# Shaping an antibody interface with a Bacteroidota short-chain dehydrogenase

The starting design is an antibody Fv modeled against a short-chain dehydrogenase from Bacteroidota, possibly a single domain of it. Its heavy chain lies along a target strand, while its light chain reaches toward neighboring helices.

Target: MTTEQIEKFISPEHISKKPVRISFKTRNNVVGLFLDVADFNDLKAKNFWRVVLESNIEDWKKSQNMSLARIFNGAEFTRLAPFNEK

Starting design: VH: QVQLVESGGGVVRPGRSLRLSCAASGFTLSDFGMNWVRQAPGKGLEWVAYIGYDGSKKYYRDSVKGRFTISRDDSKNTLYLQMNSLRTEDTAVYYCARDDGGAGDGPYELNPFGVWGLGTTVTVSS VL: DIVMTQSPLSLSVTPGEPASISCRSSQSLLYSNGSNFLDWYLQKPGHSPQLLIYLVSNRASGVPDRFSGSGSGTEYTLKISRVEAEDVGVYYCMQSLQFPHTFGQGTKLEIK

This is the structural model for those sequences.
């Protein structure tokens, strides 16, 4: 996906607020929380995105430890969708 | 706390084998690609091997290909390096390092080593 | 393999003064999306390496803004605007454009 497509989807509703289901070209789908942190604009300009994967979201909310986040290449995304919790 | 702790280092003779372990805590190992990096006494850093998040992709430096095997057991949250046919030039501190980038499988993926272990010492001498 | 060459290999700096470390690659580190895959690490005495800067100029979490990176293609620079005592250690550049990933030789920073 392009930077513009990704930004349009995650803002204003999802960024740092709600997790997103992310589909990829060559790997399994994940659920993760897109972060708006100090390097957000620099990474976005190159279509890179900081994401905390579902297994680490609760720990990140408690600590805001950036070691819980990873960086994804948005060019590998094929679709973004809302994550529905039960 | 996000942490990596290596173990399994020791003193061995040339031609012997060692298995290094890297225990991860505070994060889910299966979310990340992983690396081994080594440092010979008084020398610089040297990348050794990479394994992708699902174990499907592995890469090695040429000097260890065929002798070393990187593997992961995500049920134990542990990374391994099996080192066979050890040579004196393999003497180093071995670090495991987490890849904070994407899947690590394509030319588009970042590979910043954002989390490092404490290191384990391997000495190969006669 | 991409060879990474650092200069100087050692420098001694008076506290409060600037420092500059160069890193040169044997091939361009530029990728088609406009990114240059060059990172910087610091290894403090007796410690494991730590990420300082990734993608040329992005500071890792907790890294002070006195550290800055610049460059493109085959030429890269790490600058420290005012060296402090805690900046002592060995600095490494690394390319992550391709496997095998390769480090520079390291630059030892000392305080006068």
């Amino acid at each position: 996906m392009t930077t513009e497509q990704i930004e349009k989807f995650i803002s204003p509703e999802h960024i740092s607020k709600k997790p997103v289901r992310i589909s990829f070209k060559t790997r399994n789908n994940v659920v993760g929380l897109f972060l708006d942190v100090a390097d957000f604009n620099d990474l976005k300009a190159k279509n890179f995105w900081r994401v905390v994967l579902e297994s680490n979201i609760e720990d990140w909310k408690k600590s805001q430890n950036m070691s819980l986040a990873r960086i994804f290449n948005g060019a590998e995304f094929t679709r973004l969708a809302p994550f529905n919790e039960k | 706390q996000v942490q990596l702790v290596e173990s399994g280092g020791g003193v061995v003779r040339p031609g012997r084998s060692l298995r290094l372990s890297c225990a991860a805590s505070g994060f889910t190992l299966s979310d990340f690609g992983m690396n081994w990096v080594r440092q010979a006494p008084g020398k610089g850093l040297e990348w050794v091997a990479y394994i992708g998040y699902d174990g499907s992709k592995k890469y090695y430096r040429d000097s260890v290909k065929g002798r070393f095997t990187i593997s992961r057991d995500d049920s134990k949250n542990t990374l391994y390096l099996q080192m066979n046919s050890l040579r004196t030039e393999d003497t180093a501190v071995y670090y495991c390092a987490r890849d904070d980038g994407g899947a690590g499988d394509g030319p588009y993926e970042l590979n910043p080593f954002g989390v490092w272990g404490l290191g384990t010492t391997v000495t190969v001498s006669s | 393999d991409i060879v990474m060459t650092q200069s100087p290999l050692s420098l001694s700096v008076t506290p409060g003064e600037p420092a500059s470390i160069s890193c040169r690659s044997s091939q361009s580190l530029l990728y088609s999306n406009g990114s240059n895959f060059l990172d910087w690490y610091l290894q403090k005495p007796g410690h494991s390496p730590q990420l300082l800067i990734y993608l040329v100029s992005n500071r890792a979490s907790g890294v002070p803004d006195r550290f800055s990176g610049s460059g493109s293609g085959t030429e890269y620079t790490l600058k420290i605007s005012r060296v402090e005592a805690e900046d002592v250690g060995v600095y490494y550049c690394m390319q992550s454009l391709q496997f095998p990933h390769t480090f520079g030789q390291g630059t030892k920073l000392e305080i006068k």

All structures and outcomes here are computed, so read every effect on binding as a prediction. Numbering is sequential along each chain; H: and L: mark the antibody's heavy and light chains, and target residues have no prefix.

In CDR-H3, the backbone from H:Asp100 through H:Gly102 hydrogen-bonds to Arg70 and Ile71, while H:Leu110 covers Phe48 and Ile71. CDR-H1 meets Leu53, Ser55 and Asn56, and the framework residue L:Tyr54 hydrogen-bonds to Asp39 and Arg50. Each variant is built from, and compared with, the best design so far.

## CDR-H1 and the surface around Arg70

The first variant changes H:Asp31 to Asn, H:Ala103 to Asp and L:Asn58 to Ile, and is predicted to stabilize the complex. H:Asp103 forms salt bridges with Arg27 and Arg70, which alanine only grazed. L:Ile58 turns a marginal contact into packing against Asp42 and Leu43. These additions plausibly outweigh the hydrogen bond to Asn56 lost at H:31. All three substitutions carry forward.

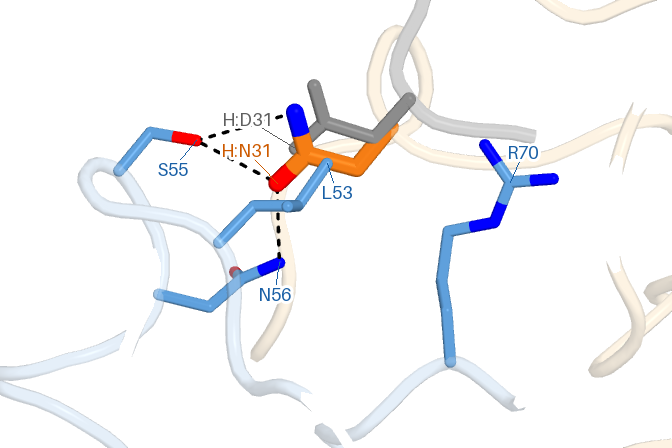
H:Asp31 to Asn beside Leu53, Ser55, Asn56 and Arg70, with the old side chain gray, the new one orange and target residues blue. Here and below, any dashes link polar atoms that lie close in one sampled model; a bond that most other predictions lack is treated as absent in the text.

Changing H:Gly26 to Lys, H:Asn31 to Phe and L:Ile58 to Lys gives a large predicted loss. No reliable pose emerges, so explanations are tentative: phenylalanine cannot reproduce asparagine's hydrogen bond to Ser55, and lysine may suit Leu43 poorly.

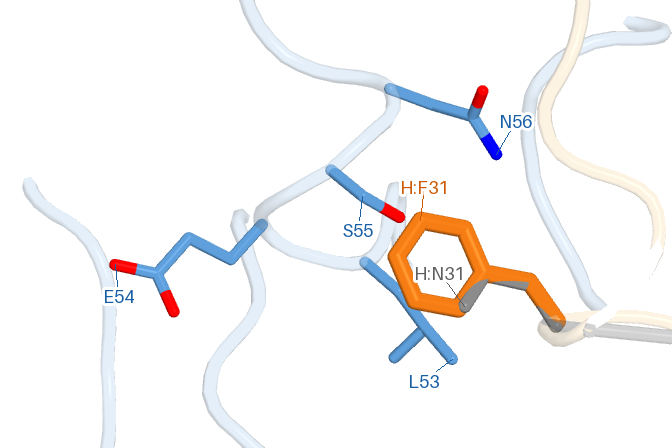
H:Asn31 to Phe, overlaid on the earlier pose near Leu53, Glu54, Ser55 and Asn56.

Together, H:Asn31 to Leu, H:Gly101 to Trp and H:Gly104 to Lys are predicted to destabilize the complex. The antibody's placement is uncertain. Replacing glycines may restrict the loop shape that presents the H:101 backbone to Arg70.

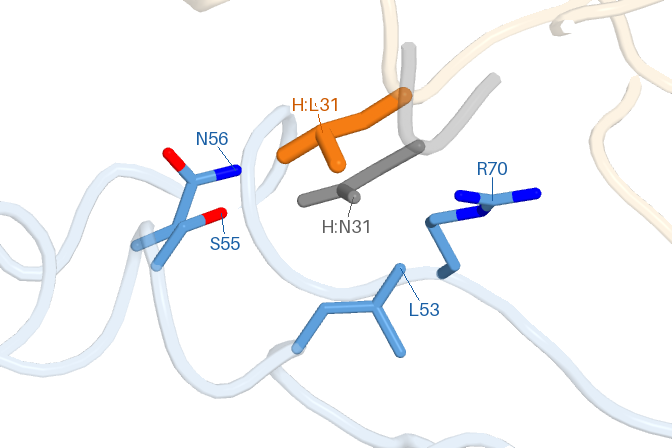
H:Asn31 to Leu near Leu53, Ser55, Asn56 and Arg70.

With H:Asn31 to Ser, H:Gly101 to Ile and L:Tyr54 to Arg, the result is a predicted loss. The replaced residues all make hydrogen bonds to the target, but without a dependable pose the cause stays open.

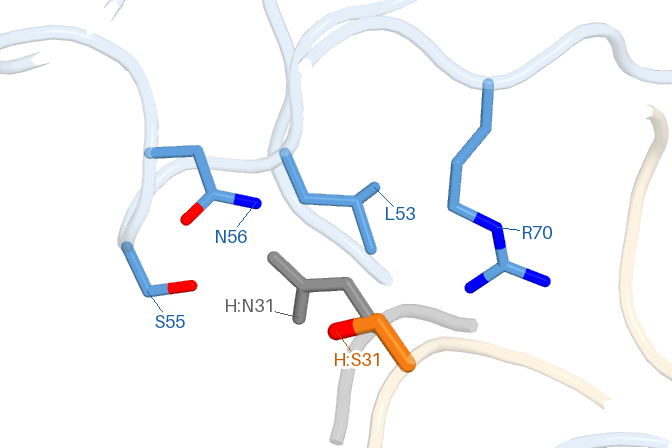
H:Asn31 to Ser beside Leu53, Ser55, Asn56 and Arg70.

## The light-chain face and the flank of CDR-H3

Combining H:Gly26 to Asp, L:Gly34 to Tyr and L:Tyr54 to Leu yields a predicted gain. Local contacts do not explain it: L:Leu54 gives up the hydrogen bonds to Asp39 and Arg50 and only brushes Ile71, while the other new residues make no lasting contact. The pose shifts, however, bringing H:Pro107 against Glu76 and H:Tyr108 against Phe24 and Arg27, at the cost of some CDR-H1 contacts. The benefit may lie in that repositioning. All three substitutions are kept.

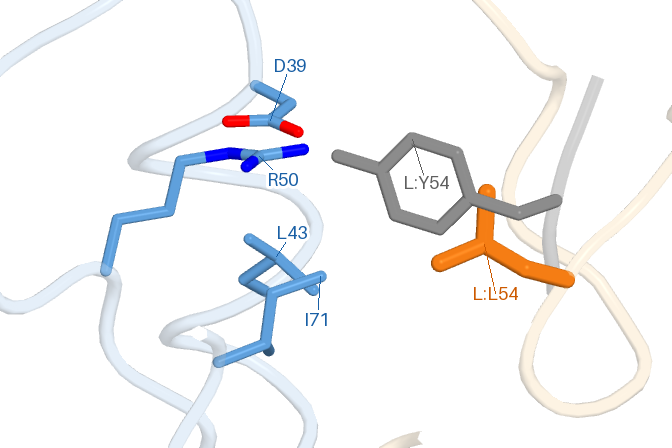
L:Tyr54 to Leu among Asp39, Leu43, Arg50 and Ile71.

A variant with H:Tyr108 to Gln, L:Ser35 to Asn and L:Ile58 to Met is predicted to destabilize the complex strongly. Glutamine loses tyrosine's packing against Phe24, Arg27 and Glu76, along with hydrogen bonds to Thr26 and Asn73. L:Asn35 adds a hydrogen bond to the Lys46 backbone and L:Met58 keeps isoleucine's partners, apparently without compensating.

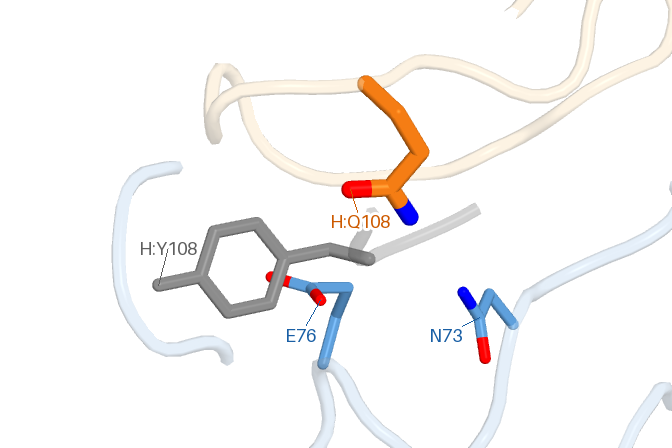
H:Tyr108 to Gln near Asn73 and Glu76, with the old binder overlaid on the new pose.

Pairing L:Ser35 to Ile with L:Leu54 to Tyr brings a predicted loss. Isoleucine touches Phe48, as serine does, and tyrosine hydrogen-bonds to Asp39 and rests against Leu43 and Ile71. Elsewhere, H:Asp103 loses its salt bridge to Arg27, which may contribute.

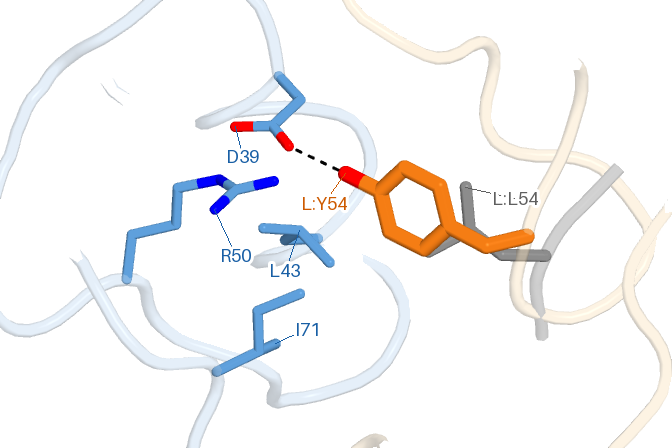
L:Leu54 to Tyr beside Asp39, Leu43, Arg50 and Ile71.

Changing H:Asp26 to Gly and L:Leu54 to Tyr is predicted to destabilize the complex. Tyrosine recovers its hydrogen bonds to Asp39 and Arg50, and glycine just grazes Leu68, so the contacts offer no clear cause. Both variants that restore tyrosine fall behind, suggesting that leucine suits this background better, though neither isolates it.

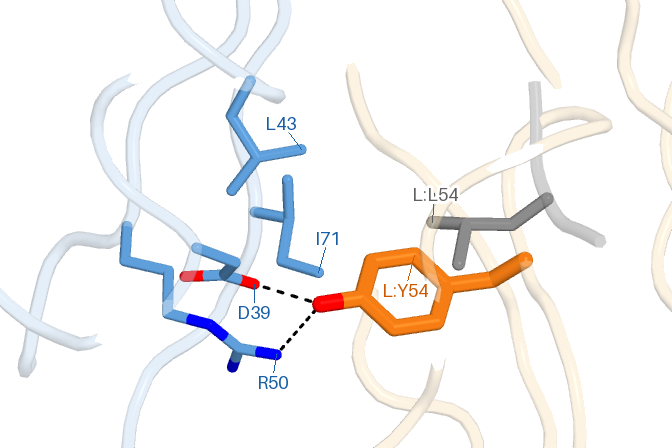
L:Leu54 to Tyr, with Asp39, Leu43, Arg50 and Ile71 drawn.

For H:Tyr108 to Gly with L:Ser35 to Ile, the outcome is a large predicted gain. Glycine abandons the aromatic packing but retains a backbone hydrogen bond to Asn73, while isoleucine offers Phe48 a more hydrophobic partner. The pose shifts: H:Thr28 engages Ser55 and H:Val2 meets Ser67, as H:Pro107 leaves Asn73 and Glu76.

Glycine's flexibility may let the loop settle in a way that glutamine does not. Since L:Ile35 also appears in an earlier loss, its value may depend on its neighbors. Both substitutions join the best design so far.

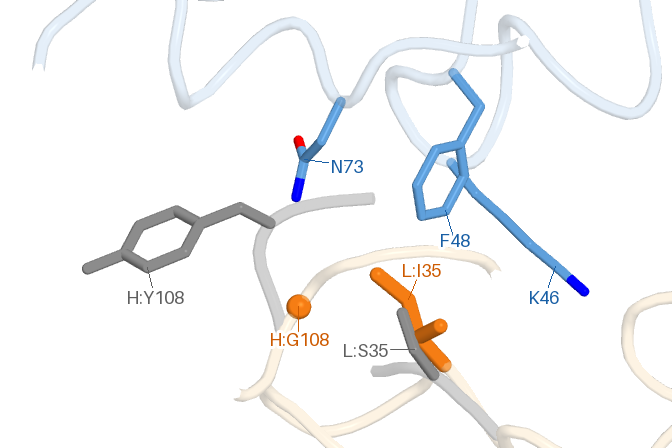
H:Tyr108 to Gly and L:Ser35 to Ile near Lys46, Phe48 and Asn73, with the old binder overlaid on the new pose.

## CDR-H3 beside Phe48 and Ile71

Substituting H:Gly101 to His and L:His101 to Phe produces a large predicted loss. The complex cannot be modeled with confidence. H:Gly101 bonds to Arg70 whereas L:His101 has no regular target contact, making the heavy-chain change the likelier cause.

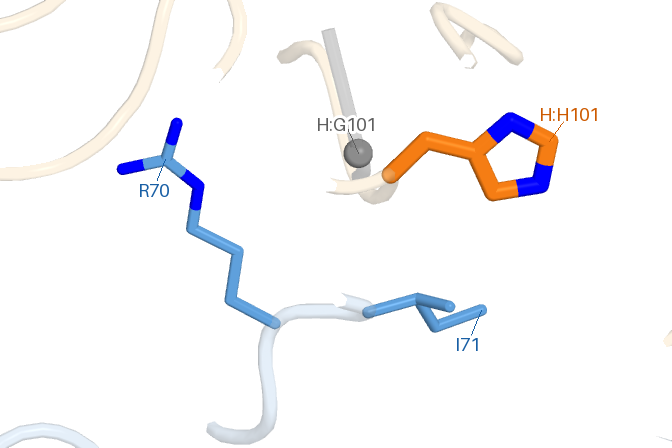
H:Gly101 to His beside Arg70 and Ile71.

H:Asn31 to Asp and H:Gly101 to Phe are together predicted to destabilize the complex greatly. Aspartate adds a hydrogen bond to Asn56. Phenylalanine reaches Phe48 and Ile71, but H:Leu110 loses those same partners, and the loop's backbone bonds from H:101 to Arg70 and H:108 to Asn73 disappear. The ring seems to compete for an occupied surface.

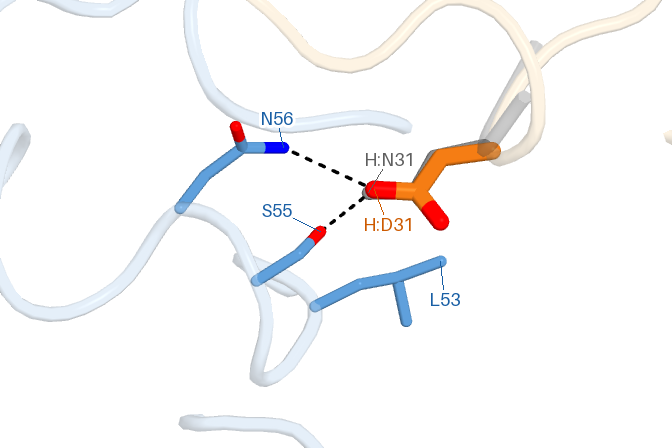
H:Asn31 to Asp near Leu53, Ser55 and Asn56.

The combination of H:Gly101 to Ile, H:Gly102 to Tyr and H:Leu110 to Val gives a large predicted loss. Isoleucine covers Phe48 and Ile71, and tyrosine lies against Phe24, Arg27, Arg70 and Phe72. Yet valine falls away from the target, and H:Asp103 loses Arg27. The added packing appears to displace more useful interactions.

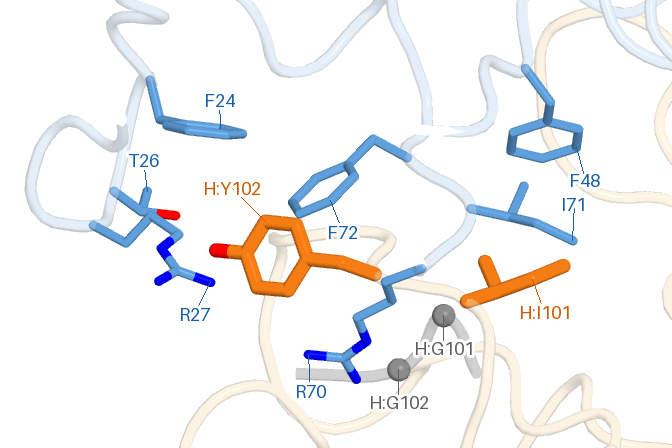
H:Gly102 to Tyr and H:Gly101 to Ile among Phe24, Arg27, Phe48, Arg70, Ile71 and Phe72.

Taking H:Asp26 to Gly, H:Asn31 to Asp and H:Gly101 to Tyr is predicted to destabilize the complex sharply. Tyrosine contacts Phe48 and Ile71 and preserves the backbone bond to Arg70, so that bond alone is not enough. Again H:Leu110 loses Ile71 and H:Gly108 loses its bond to Asn73, consistent with crowding in the loop.

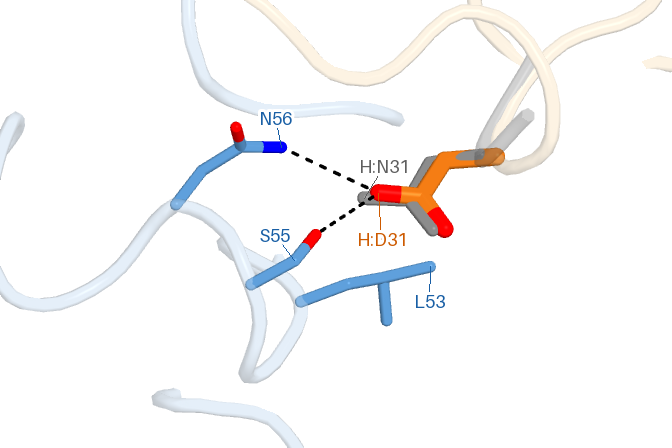
H:Asn31 to Asp, with Leu53, Ser55 and Asn56 drawn.

## The central strand and its surrounding contacts

With H:Phe32 to Ile, H:Tyr53 to Asp and H:Leu110 to Pro comes a large predicted loss. H:Asp53 gains a salt bridge to Arg27, and proline keeps leucine's partners. However, H:32 loses Ala69, H:53 loses its bond to the Asn28 backbone, and H:Asp103 no longer pairs with Arg70. CDR-H1's hydrogen bonds to Ser55 also vanish, so the new charge pair looks like a poor trade.

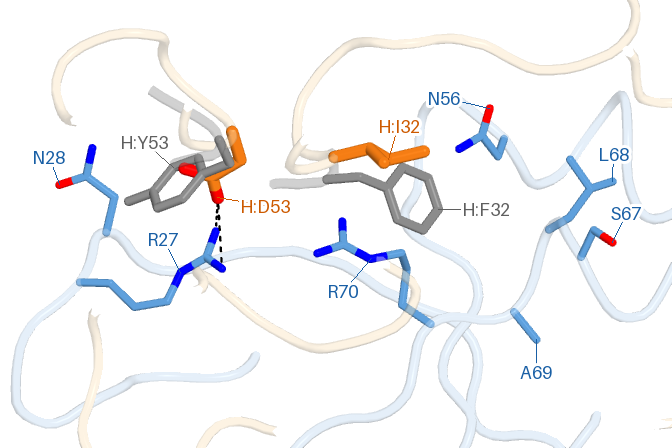
H:Phe32 to Ile and H:Tyr53 to Asp near Arg27, Asn28, Ala69 and Arg70.

Changing H:Asn31 to Trp and L:Ile58 to Tyr is predicted to destabilize the complex severely. There is no trustworthy pose to inspect, but large rings may fit poorly where smaller side chains meet Ser55 and Leu43.

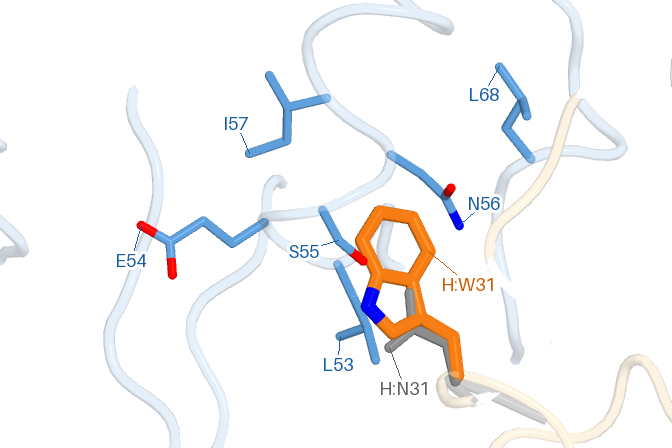
H:Asn31 to Trp, overlaid on the earlier pose near Leu53, Ser55, Asn56 and Leu68.

A variant carrying H:Gly101 to Tyr, L:Tyr34 to Ile and L:Ser61 to Ile shows a large predicted loss. H:Tyr101 spreads over Phe48 and Ile71 through Asn73, and L:Ile61 adds contact with Asp39. Once more H:Leu110 loses Ile71 and H:Gly108 loses its bond to Asn73. This time H:31 is unchanged, which strengthens the case against bulk at H:101.

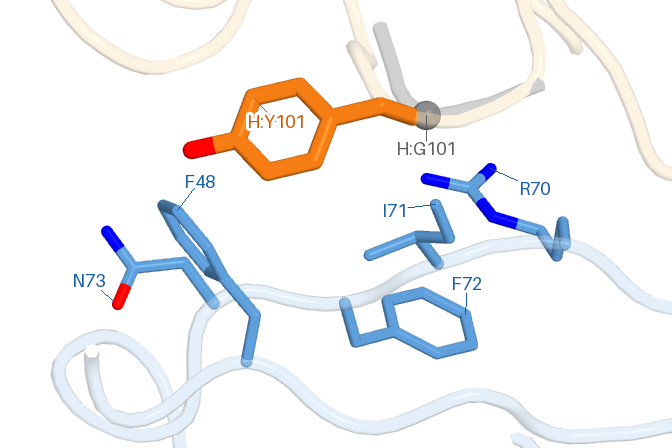
H:Gly101 to Tyr beside Phe48, Arg70, Ile71, Phe72 and Asn73.

Together, H:Asp100 to Pro, L:Ile35 to Asn and L:Ile58 to Asn are predicted to destabilize the complex strongly. The pose is unresolved. Proline lacks a backbone NH and could disrupt pairing with Ile71, while the asparagines would remove hydrophobic partners from Phe48 and Leu43.

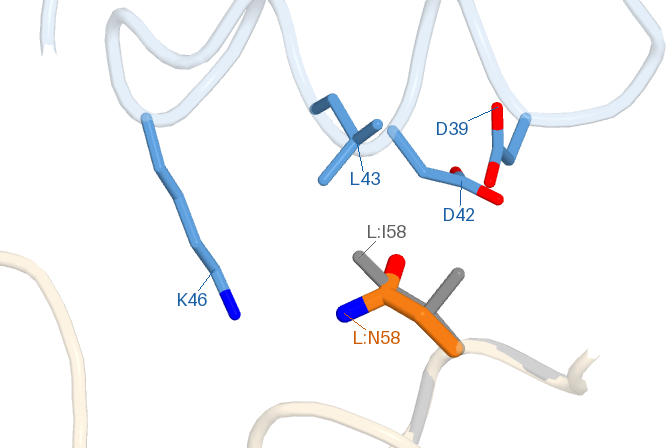
L:Ile58 to Asn, overlaid on the earlier pose near Asp39, Asp42, Leu43 and Lys46.

Combining H:Phe27 to Met, H:Asn31 to Phe and L:Phe37 to Leu leads to a large predicted loss. H:27 remains peripheral. H:Phe31 touches Ser55 without hydrogen-bonding to it, and L:Leu37 no longer reaches Phe48; either change could matter.

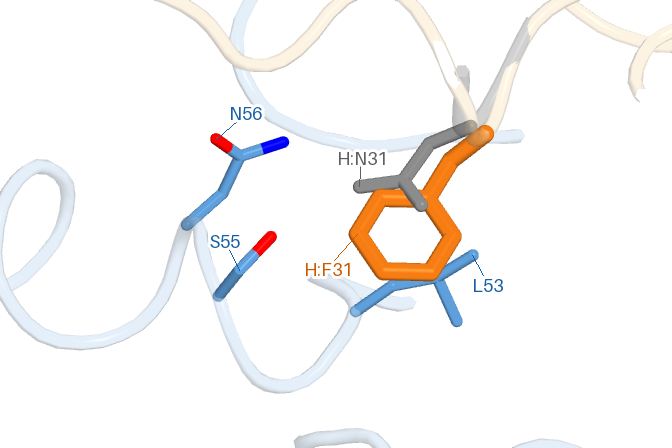
H:Asn31 to Phe beside Leu53, Ser55 and Asn56.

## The interface as a whole

The best design overall is the variant that introduces H:Tyr108 to Gly and L:Ser35 to Ile. It also carries H:Asp26, H:Asn31, H:Asp103, L:Tyr34, L:Leu54 and L:Ile58. Its interface is modeled with confidence, and it shows a large predicted gain over the start.

Final design: VH: QVQLVESGGGVVRPGRSLRLSCAASDFTLSNFGMNWVRQAPGKGLEWVAYIGYDGSKKYYRDSVKGRFTISRDDSKNTLYLQMNSLRTEDTAVYYCARDDGGDGDGPGELNPFGVWGLGTTVTVSS VL: DIVMTQSPLSLSVTPGEPASISCRSSQSLLYSNYINFLDWYLQKPGHSPQLLILLVSIRASGVPDRFSGSGSGTEYTLKISRVEAEDVGVYYCMQSLQFPHTFGQGTKLEIK

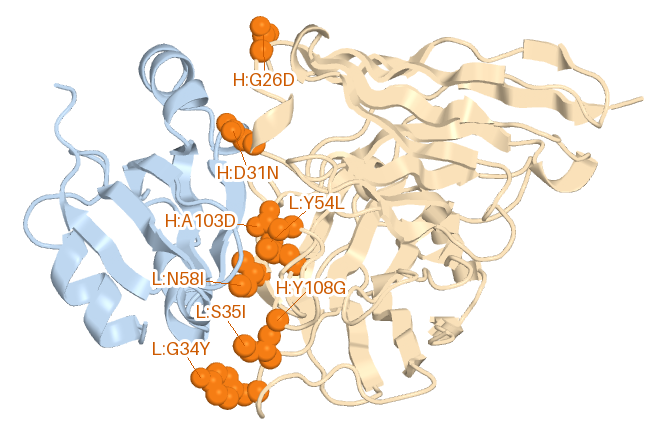
The final complex, with the target pale blue, the binder pale orange and side chains that differ from the start as orange spheres.

The predictions favor a binder that meets Arg70, Ile71 and Asn73 with its CDR-H3 backbone, using H:Asp100 and glycines at H:101 and H:108. They favor an acidic side chain at H:103 between Arg27 and Arg70, flanked by aromatic H:Phe32 and H:Tyr53. Hydrophobic side chains suit Phe48, which is covered by H:Leu110, L:Ile35, L:Phe37 and L:Leu55, and Leu43, which meets L:Ile58. Near Ser55, the preferred arrangement uses small polar residues, H:Thr28 and H:Asn31. At L:54, leucine appears preferable despite tyrosine's hydrogen bonds.

Because the substitutions come in groups, each of these preferences is an inference. The most consistent warnings are against bulk at H:101, large hydrophobic residues at H:31, and new contacts that pull H:Leu110 off Ile71 or H:Asp103 away from the target's arginines.